# Mutating a nanobody against a MoaD/ThiS family protein

The starting design was a nanobody set against a MoaD/ThiS family protein from an Armatimonadota bacterium. Every structure and binding outcome described here was computed, not measured.

Target: MDAMKVEVRLFGSLREYLPQDARGHRAFVELDDGSTVHSLLQRLGVPNISYVVTVNDEAVDALHQLQDGDVVSVFPPIAGG

Starting nanobody: QVQLQESGGGLVQAGGSLRLSCAASGSTVSDNDVTWYRQAPGKQREWVATMTSGGFTVYASSVEGRFTLSRDNAKNTVYLQMNSLKPEDTAVYYCNLDDDGVDYWGQGTQVTVSS

Modelled complex:
Amino acid sequence: MDAMKVEVRLFGSLREYLPQDARGHRAFVELDDGSTVHSLLQRLGVPNISYVVTVNDEAVDALHQLQDGDVVSVFPPIAGG
Amino acid sequence: QVQLQESGGGLVQAGGSLRLSCAASGSTVSDNDVTWYRQAPGKQREWVATMTSGGFTVYASSVEGRFTLSRDNAKNTVYLQMNSLKPEDTAVYYCNLDDDGVDYWGQGTQVTVSS
């Protein structure tokens, strides 16, 4: 029934996974209550690889449960070289 | 209107240091995420480092331990201190700021590291 809305911010090469209605490096994404960081990334199609994720400027893991109004930032995996 | 001005680039020997500056006007660096990207000739633009509005810093692995972000909120400026520079760091470095969903980019500053 109820949806929550989060703001996602993607950096570097991850910007290609932003939805079409994104503005700059950010978009709002509607999720079911109880969704996690993992759920958000799957919705966006982001590969399940190592990256840094923050929620409201605190580093979290993929199991972190999101809340309405959260700001989620995702930084690309380590680049070779 | 938002403008970003990078400075501090130049020619430096391998092992040397440079400090890049990204001075913003029309937007506030402490209210927004500020990101450094770089682009070497013939390559795609590469993410280097980000300072979030809350001051969280994150670096690409290729520069972690050598590059350090800082900011001076009174001067509305983000700095990228680049130490132990390698020829592979040669690129045009761009500052990026997203204010309310609008991307702003500086014109870039050239960094050239000679061996």

Numbering runs sequentially along each chain, without an antibody scheme. The nanobody lay sideways, with framework residues Tyr37 and Trp47 against target Gly12, and Trp47 also covering Phe75 and Pro76. Among its binding loops, CDR1 met target Arg9 and Phe11, CDR2 approached Asp57, and CDR3 followed the stretch from Arg23 to Arg26. Mutated residues always belong to the nanobody.

## Round 1

Thr52, which hydrogen-bonded to target Asp57, and Asp98, which engaged target His25 and Arg26, both went to Glu. The variant was predicted to bind much worse than the start and could not be placed reliably. Glu52 may have repelled Asp57, while Glu98 may have overreached its partners.

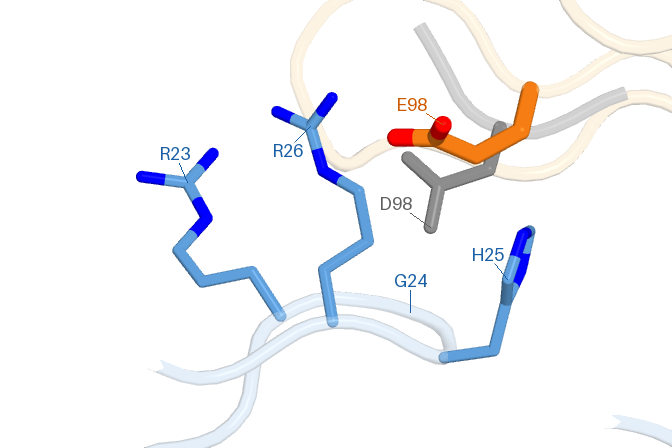
Asp98 to Glu beside target His25 and Arg26, with the old side chain gray, the new orange and the target blue. Throughout, dashed lines are the polar contacts of just the one model drawn; the text counts only contacts that most of the models share.

## Round 2

Asn32, with no regular partner, became Thr, and Asp98, salt-bridged to target Arg26, became Asn. Predicted affinity was lower. Thr32 also found no partner, and Asn98 merely rested against His25, having lost the salt bridge and hydrogen bonds. The missing charge was a likely cause.

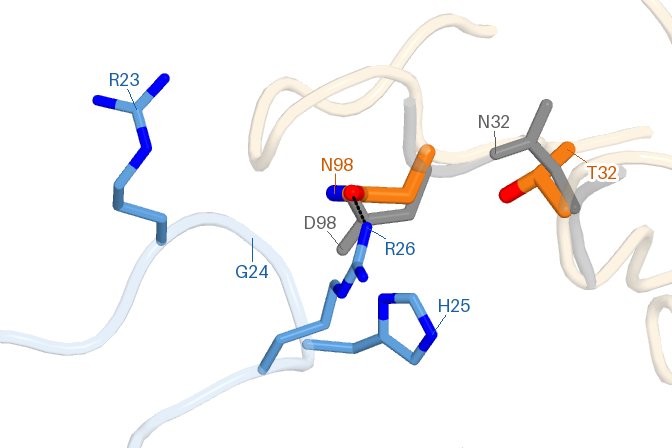
Asp98 to Asn and Asn32 to Thr, with target Arg23 through Arg26.

## Round 3

Asp98 to Asn was combined with Thr50 to Ile and Phe56 to Leu. Thr50 had lain against target Phe11 and Phe75, and Phe56 against Thr54. The combination was computed to be strongly unfavorable, leaving the pose uncertain. The larger setback than in round 2 suggested an added cost in CDR2.

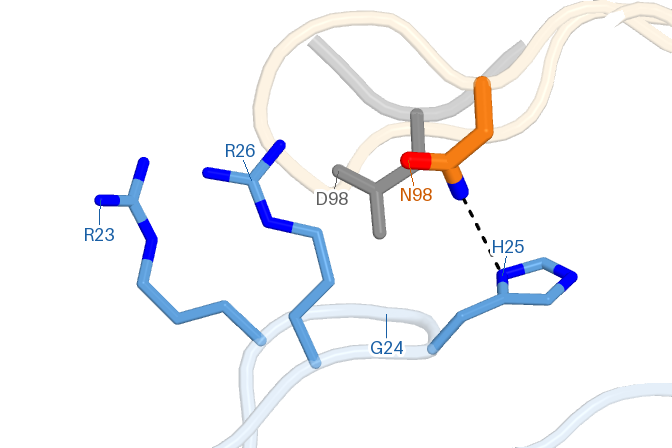
Asp98 to Asn near target His25 and Arg26.

## Round 4

Asp100, whose backbone hydrogen-bonded to target Arg23, became Ile, and Val102, which grazed Arg23, became Leu. This design was predicted to bind worse. Both new residues only brushed the target, and the hydrogen bond disappeared. Removing an acid near target Arg23 and Arg26 may have hurt.

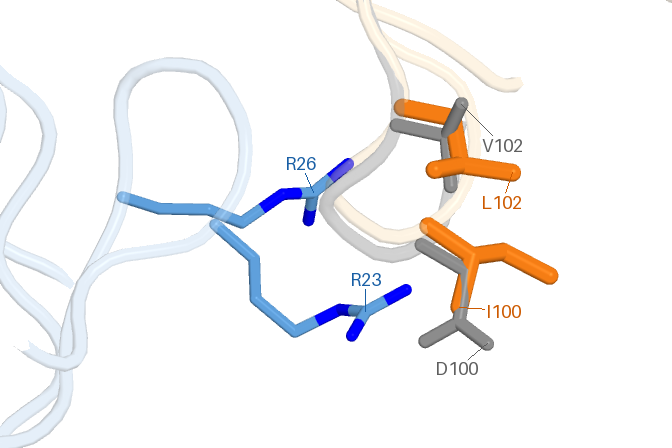
Asp100 to Ile and Val102 to Leu beside target Arg23 and Arg26.

## Round 5

Asp33 to Trp replaced a residue that paired with target Arg9 and touched Phe11, while Ser53 to Asn altered a faint contact with Asp57. Predicted affinity was lower, and no dependable pose emerged. Tryptophan could not supply the charge that had matched Arg9, a plausible explanation.

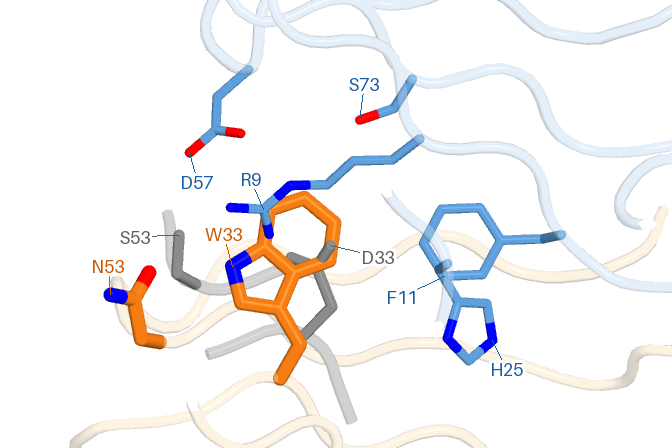
Asp33 to Trp and Ser53 to Asn, with target Arg9, Phe11 and Asp57.

## Round 6

Thr35, at the edge of target Phe11, became Asn, and Asp103, salt-bridged to target Arg15 and lying against Gly24, became Trp. The pair was computed to be very unfavorable. The complex was too uncertain to inspect, but losing the Arg15 pairing probably contributed.

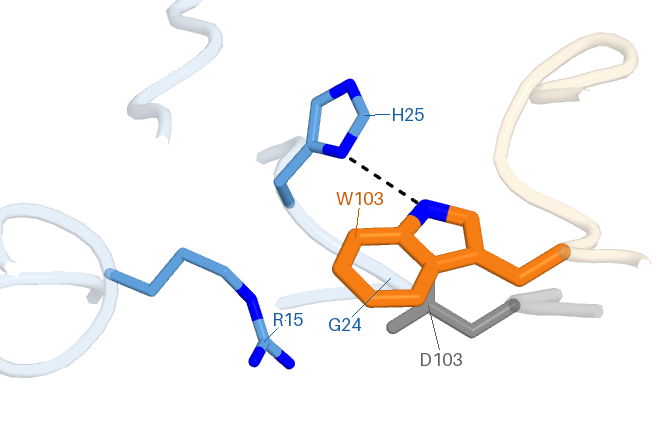
Asp103 to Trp near target Arg15, Gly24 and His25.

## Round 7

Asp33 went to Ser and Asp98 to Arg, changing the partners of target Arg9 and Arg26. Predicted affinity was far lower, with no trustworthy placement. Both acids were gone, and Arg98 would probably have faced a like charge.

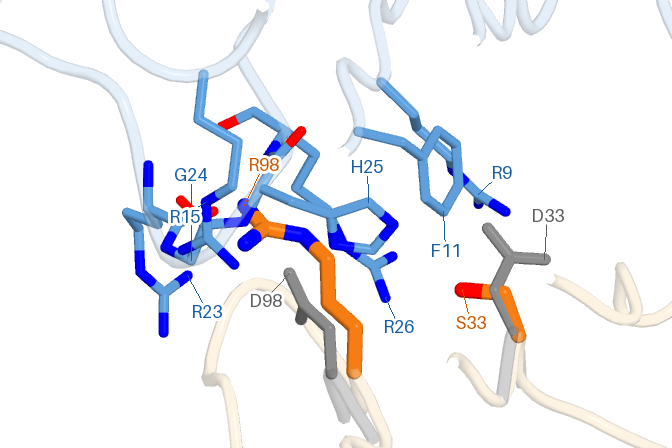
Asp98 to Arg and Asp33 to Ser, overlaid on the earlier pose near target Arg9 and Arg26.

## Round 8

The mutations were Asp33 to Ala, Gly101 to Glu and Asp103 to Met. The aspartates had paired with target Arg9 and Arg15, and Gly101 had bonded backbone to backbone with Gly24. The variant was predicted to bind far worse, and its pose was unresolved. Forfeiting salt bridges could explain this without implicating Glu101.

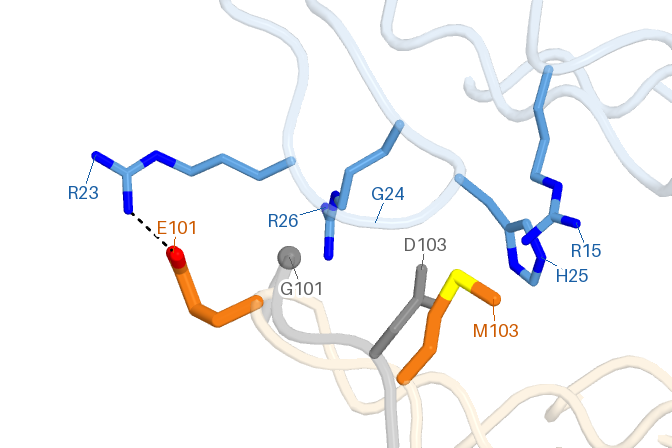
Asp103 to Met and Gly101 to Glu, with target Arg15 and Arg23 through Arg26.

## Round 9

Gly101, held to target Gly24 through its backbone, became Phe, and Val102, lightly touching Arg23, became Ile. The design was predicted to bind better and replaced the start as the running best.

Phe101 kept the backbone bond and settled against target Glu7, Arg26, Ala27 and Phe28, while Ile102 stayed peripheral. Nearby, Asp103 gained a backbone bond to Arg23 as Asp100 lost one, and Asp98 lost its bond to the His25 side chain but pressed closer to Arg26. The ring probably helped by covering surface that glycine had left bare, though neither mutation was tried alone.

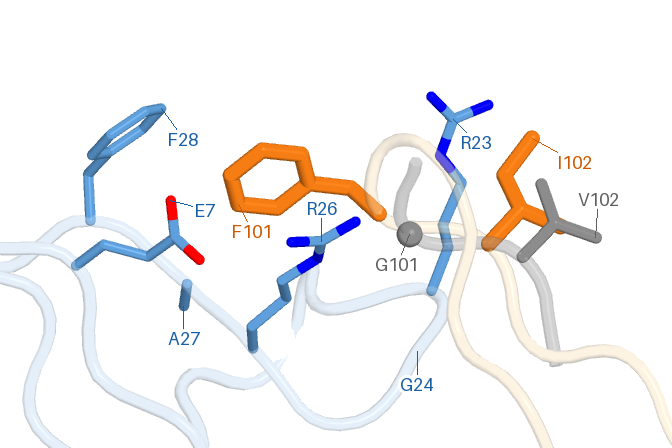
Gly101 to Phe and Val102 to Ile, with target Glu7, Arg26, Ala27 and Phe28.

## Round 10

Gly54, whose backbone bonded to target Asp57, became Ala. Asp98 and Asp103, the partners of target Arg26 and Arg15, became Gly and Tyr. Predicted affinity was much lower than for the running best, and the model gave no reliable arrangement. Stripping both acids from CDR3 was the likeliest reason.

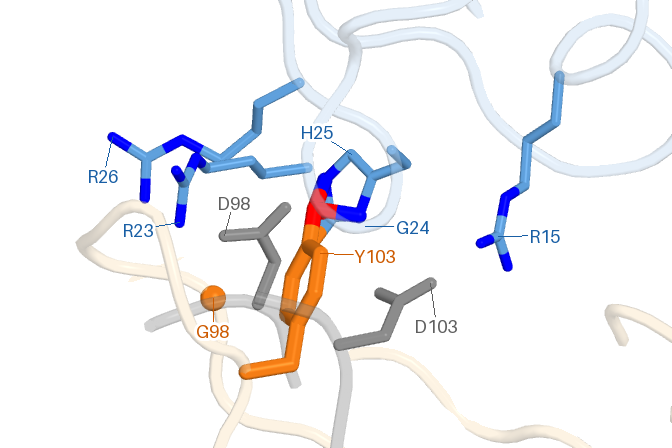
Asp103 to Tyr and Asp98 to Gly near target Arg15 and Arg26.

## Round 11

Asn32, now skimming target Arg26, became Ser. Thr52 and Gly54, both hydrogen-bonded to target Asp57, became Gln and Asp. These mutations were computed to be highly unfavorable. The nanobody took a different pose, with Asp54 salt-bridged to Arg23, Gln52 grazing Arg23 and Phe28, and Ser32 unengaged. Repulsion from Asp57 may have displaced CDR2.

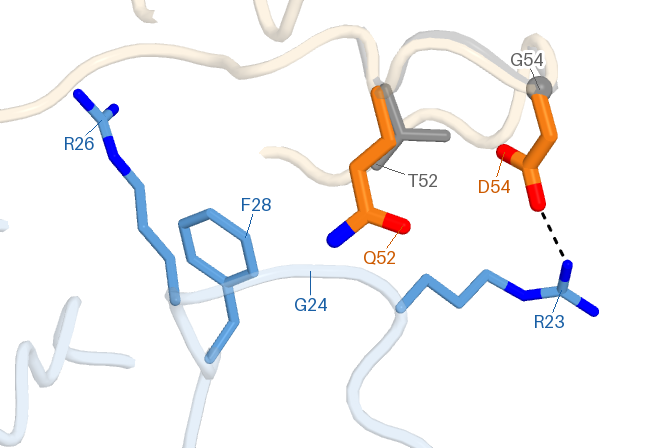
Thr52 to Gln and Gly54 to Asp near target Arg23 and Phe28, with the old binder superimposed on the new pose.

## Round 12

Ser53, in marginal contact with target Asp57, went to Trp. Predicted affinity was higher, and Trp53 joined the running best. The indole only brushed Arg9 and Asp57, so the contacts did not clearly explain the gain.

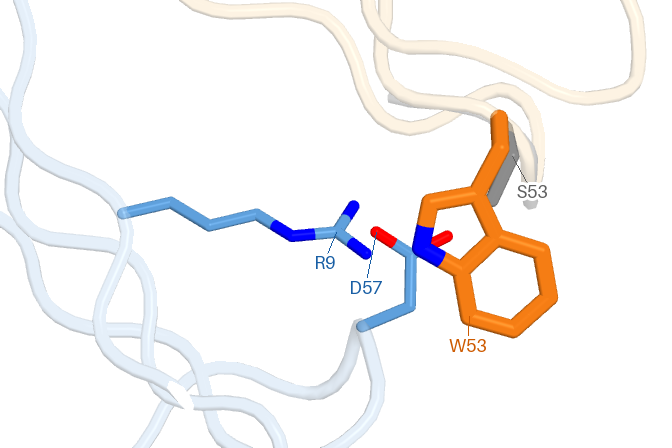
Ser53 to Trp beside target Arg9 and Asp57.

## Round 13

Gly54 and Phe56, which contacted target Asp57 and Thr54 respectively, both became Arg. Asp99, on the fringe of target Arg26, became Glu. The design was predicted to bind better, and all three mutations were carried forward.

Arg56 formed salt bridges with Asp57 and Glu58 and hydrogen-bonded to the Asp57 backbone. Arg54 and Thr52 leaned on Asp57, Trp53 nestled against Arg9 and Asn56, and Glu99 remained marginal. Positive charge appeared to suit this acidic loop.

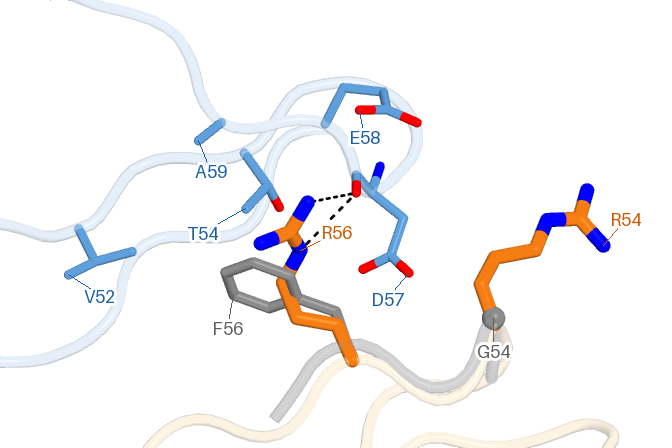
Phe56 to Arg and Gly54 to Arg, with target Thr54, Asp57 and Glu58.

## Round 14

Glu99 became Tyr, Phe101 returned to Gly, and Ile102 returned to Val. Phe101 had covered target Glu7 and Arg26 through Phe28, while the others had made only glancing contacts. Predicted affinity was far lower. Gly101 retained just the Gly24 backbone bond, Tyr99 and Val102 had no lasting partners, and the neighboring contacts reverted. This supported a role for the ring, although Tyr99 may have shared the blame.

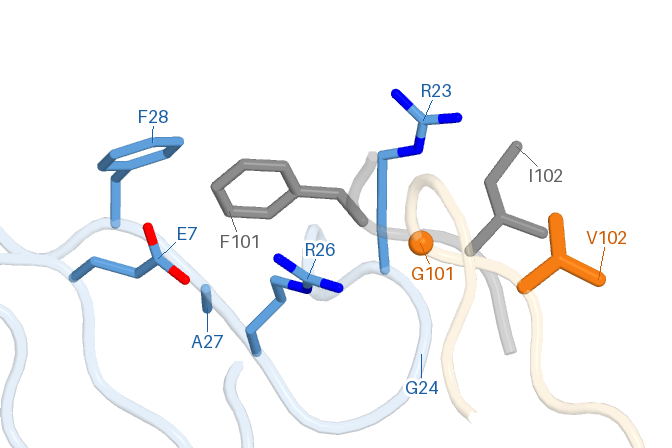
Phe101 to Gly and Ile102 to Val, with target Glu7, Arg26, Ala27 and Phe28.

## Round 15

Asp103, which paired with target Arg15 and contacted Arg23 and Gly24, went to Asn. This lone mutation was computed to be strongly unfavorable, and the nanobody could no longer be positioned with confidence. Because Asn nearly matches Asp in shape, the charge probably mattered, consistent with the earlier Trp, Met and Tyr variants.

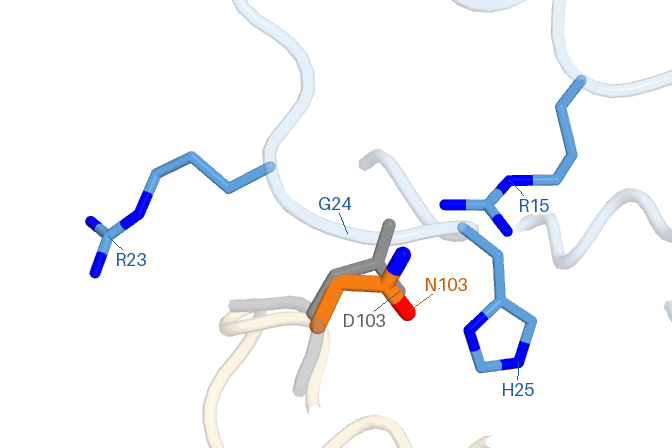
Asp103 to Asn near target Arg15, Arg23 and Gly24.

## Round 16

Arg56, salt-bridged to target Asp57 and Glu58, was changed to Tyr. The variant was predicted to bind worse. Tyr56 lay against Thr54, as the original Phe had, and Trp53 lost its close fit with Arg9, Asn56 and Asp57. Arginine thus seemed both to match the acids and to help seat CDR2.

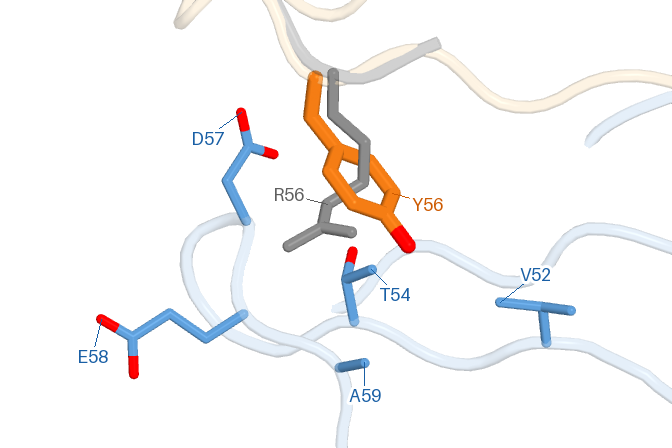
Arg56 to Tyr, with target Thr54, Asp57 and Glu58.

## Round 17

Asp33, the partner of target Arg9, became Gln. Gly55, just reaching target Asp57, became Tyr, and Phe101, lying against Glu7 and Arg26 through Phe28, became Trp. Predicted affinity was much lower, with no credible pose. The missing acid or crowding by either larger ring could have been responsible.

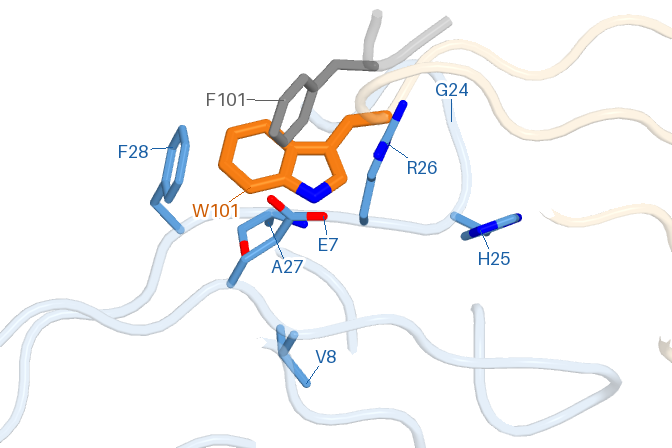
Phe101 to Trp, overlaid on the earlier pose near target Glu7, Arg26 and Phe28.

## What the target wants

The round 13 design was the overall best, with a confidently modelled interface and far higher predicted affinity than the start. It carried Trp53, Arg54, Arg56, Glu99, Phe101 and Ile102.

Final nanobody: QVQLQESGGGLVQAGGSLRLSCAASGSTVSDNDVTWYRQAPGKQREWVATMTWRGRTVYASSVEGRFTLSRDNAKNTVYLQMNSLKPEDTAVYYCNLDEDFIDYWGQGTQVTVSS

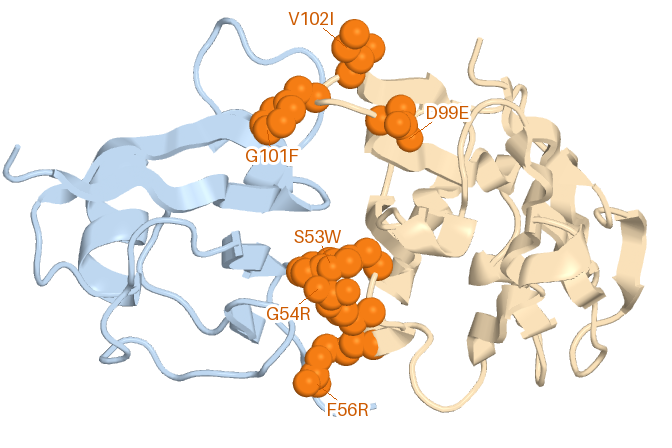
The final complex, with the target pale blue, the nanobody pale orange and the changed side chains as orange spheres.

The predictions favored aspartates at nanobody positions 33, 98 and 103, facing target Arg9, Arg26 and Arg15, although only position 103 was tested alone. They favored the opposite charge toward target Asp57 and Glu58, especially arginine at 56, with a hydrogen-bonding threonine at 52.

Aromatic side chains were favored where surface lay open: phenylalanine at 101 beside target Phe28, and tryptophan at 53, finally seated among Arg9, Asn56, Asp57 and Val71. Nanobody Tyr37, Trp47, Thr50 and Val58 maintained the contact around target Phe11, Gly12 and Phe75, though only Thr50 was ever varied.

The predictions argued against neutralizing the three aspartates, bringing acids toward target Asp57, or trading a salt bridge for bulk.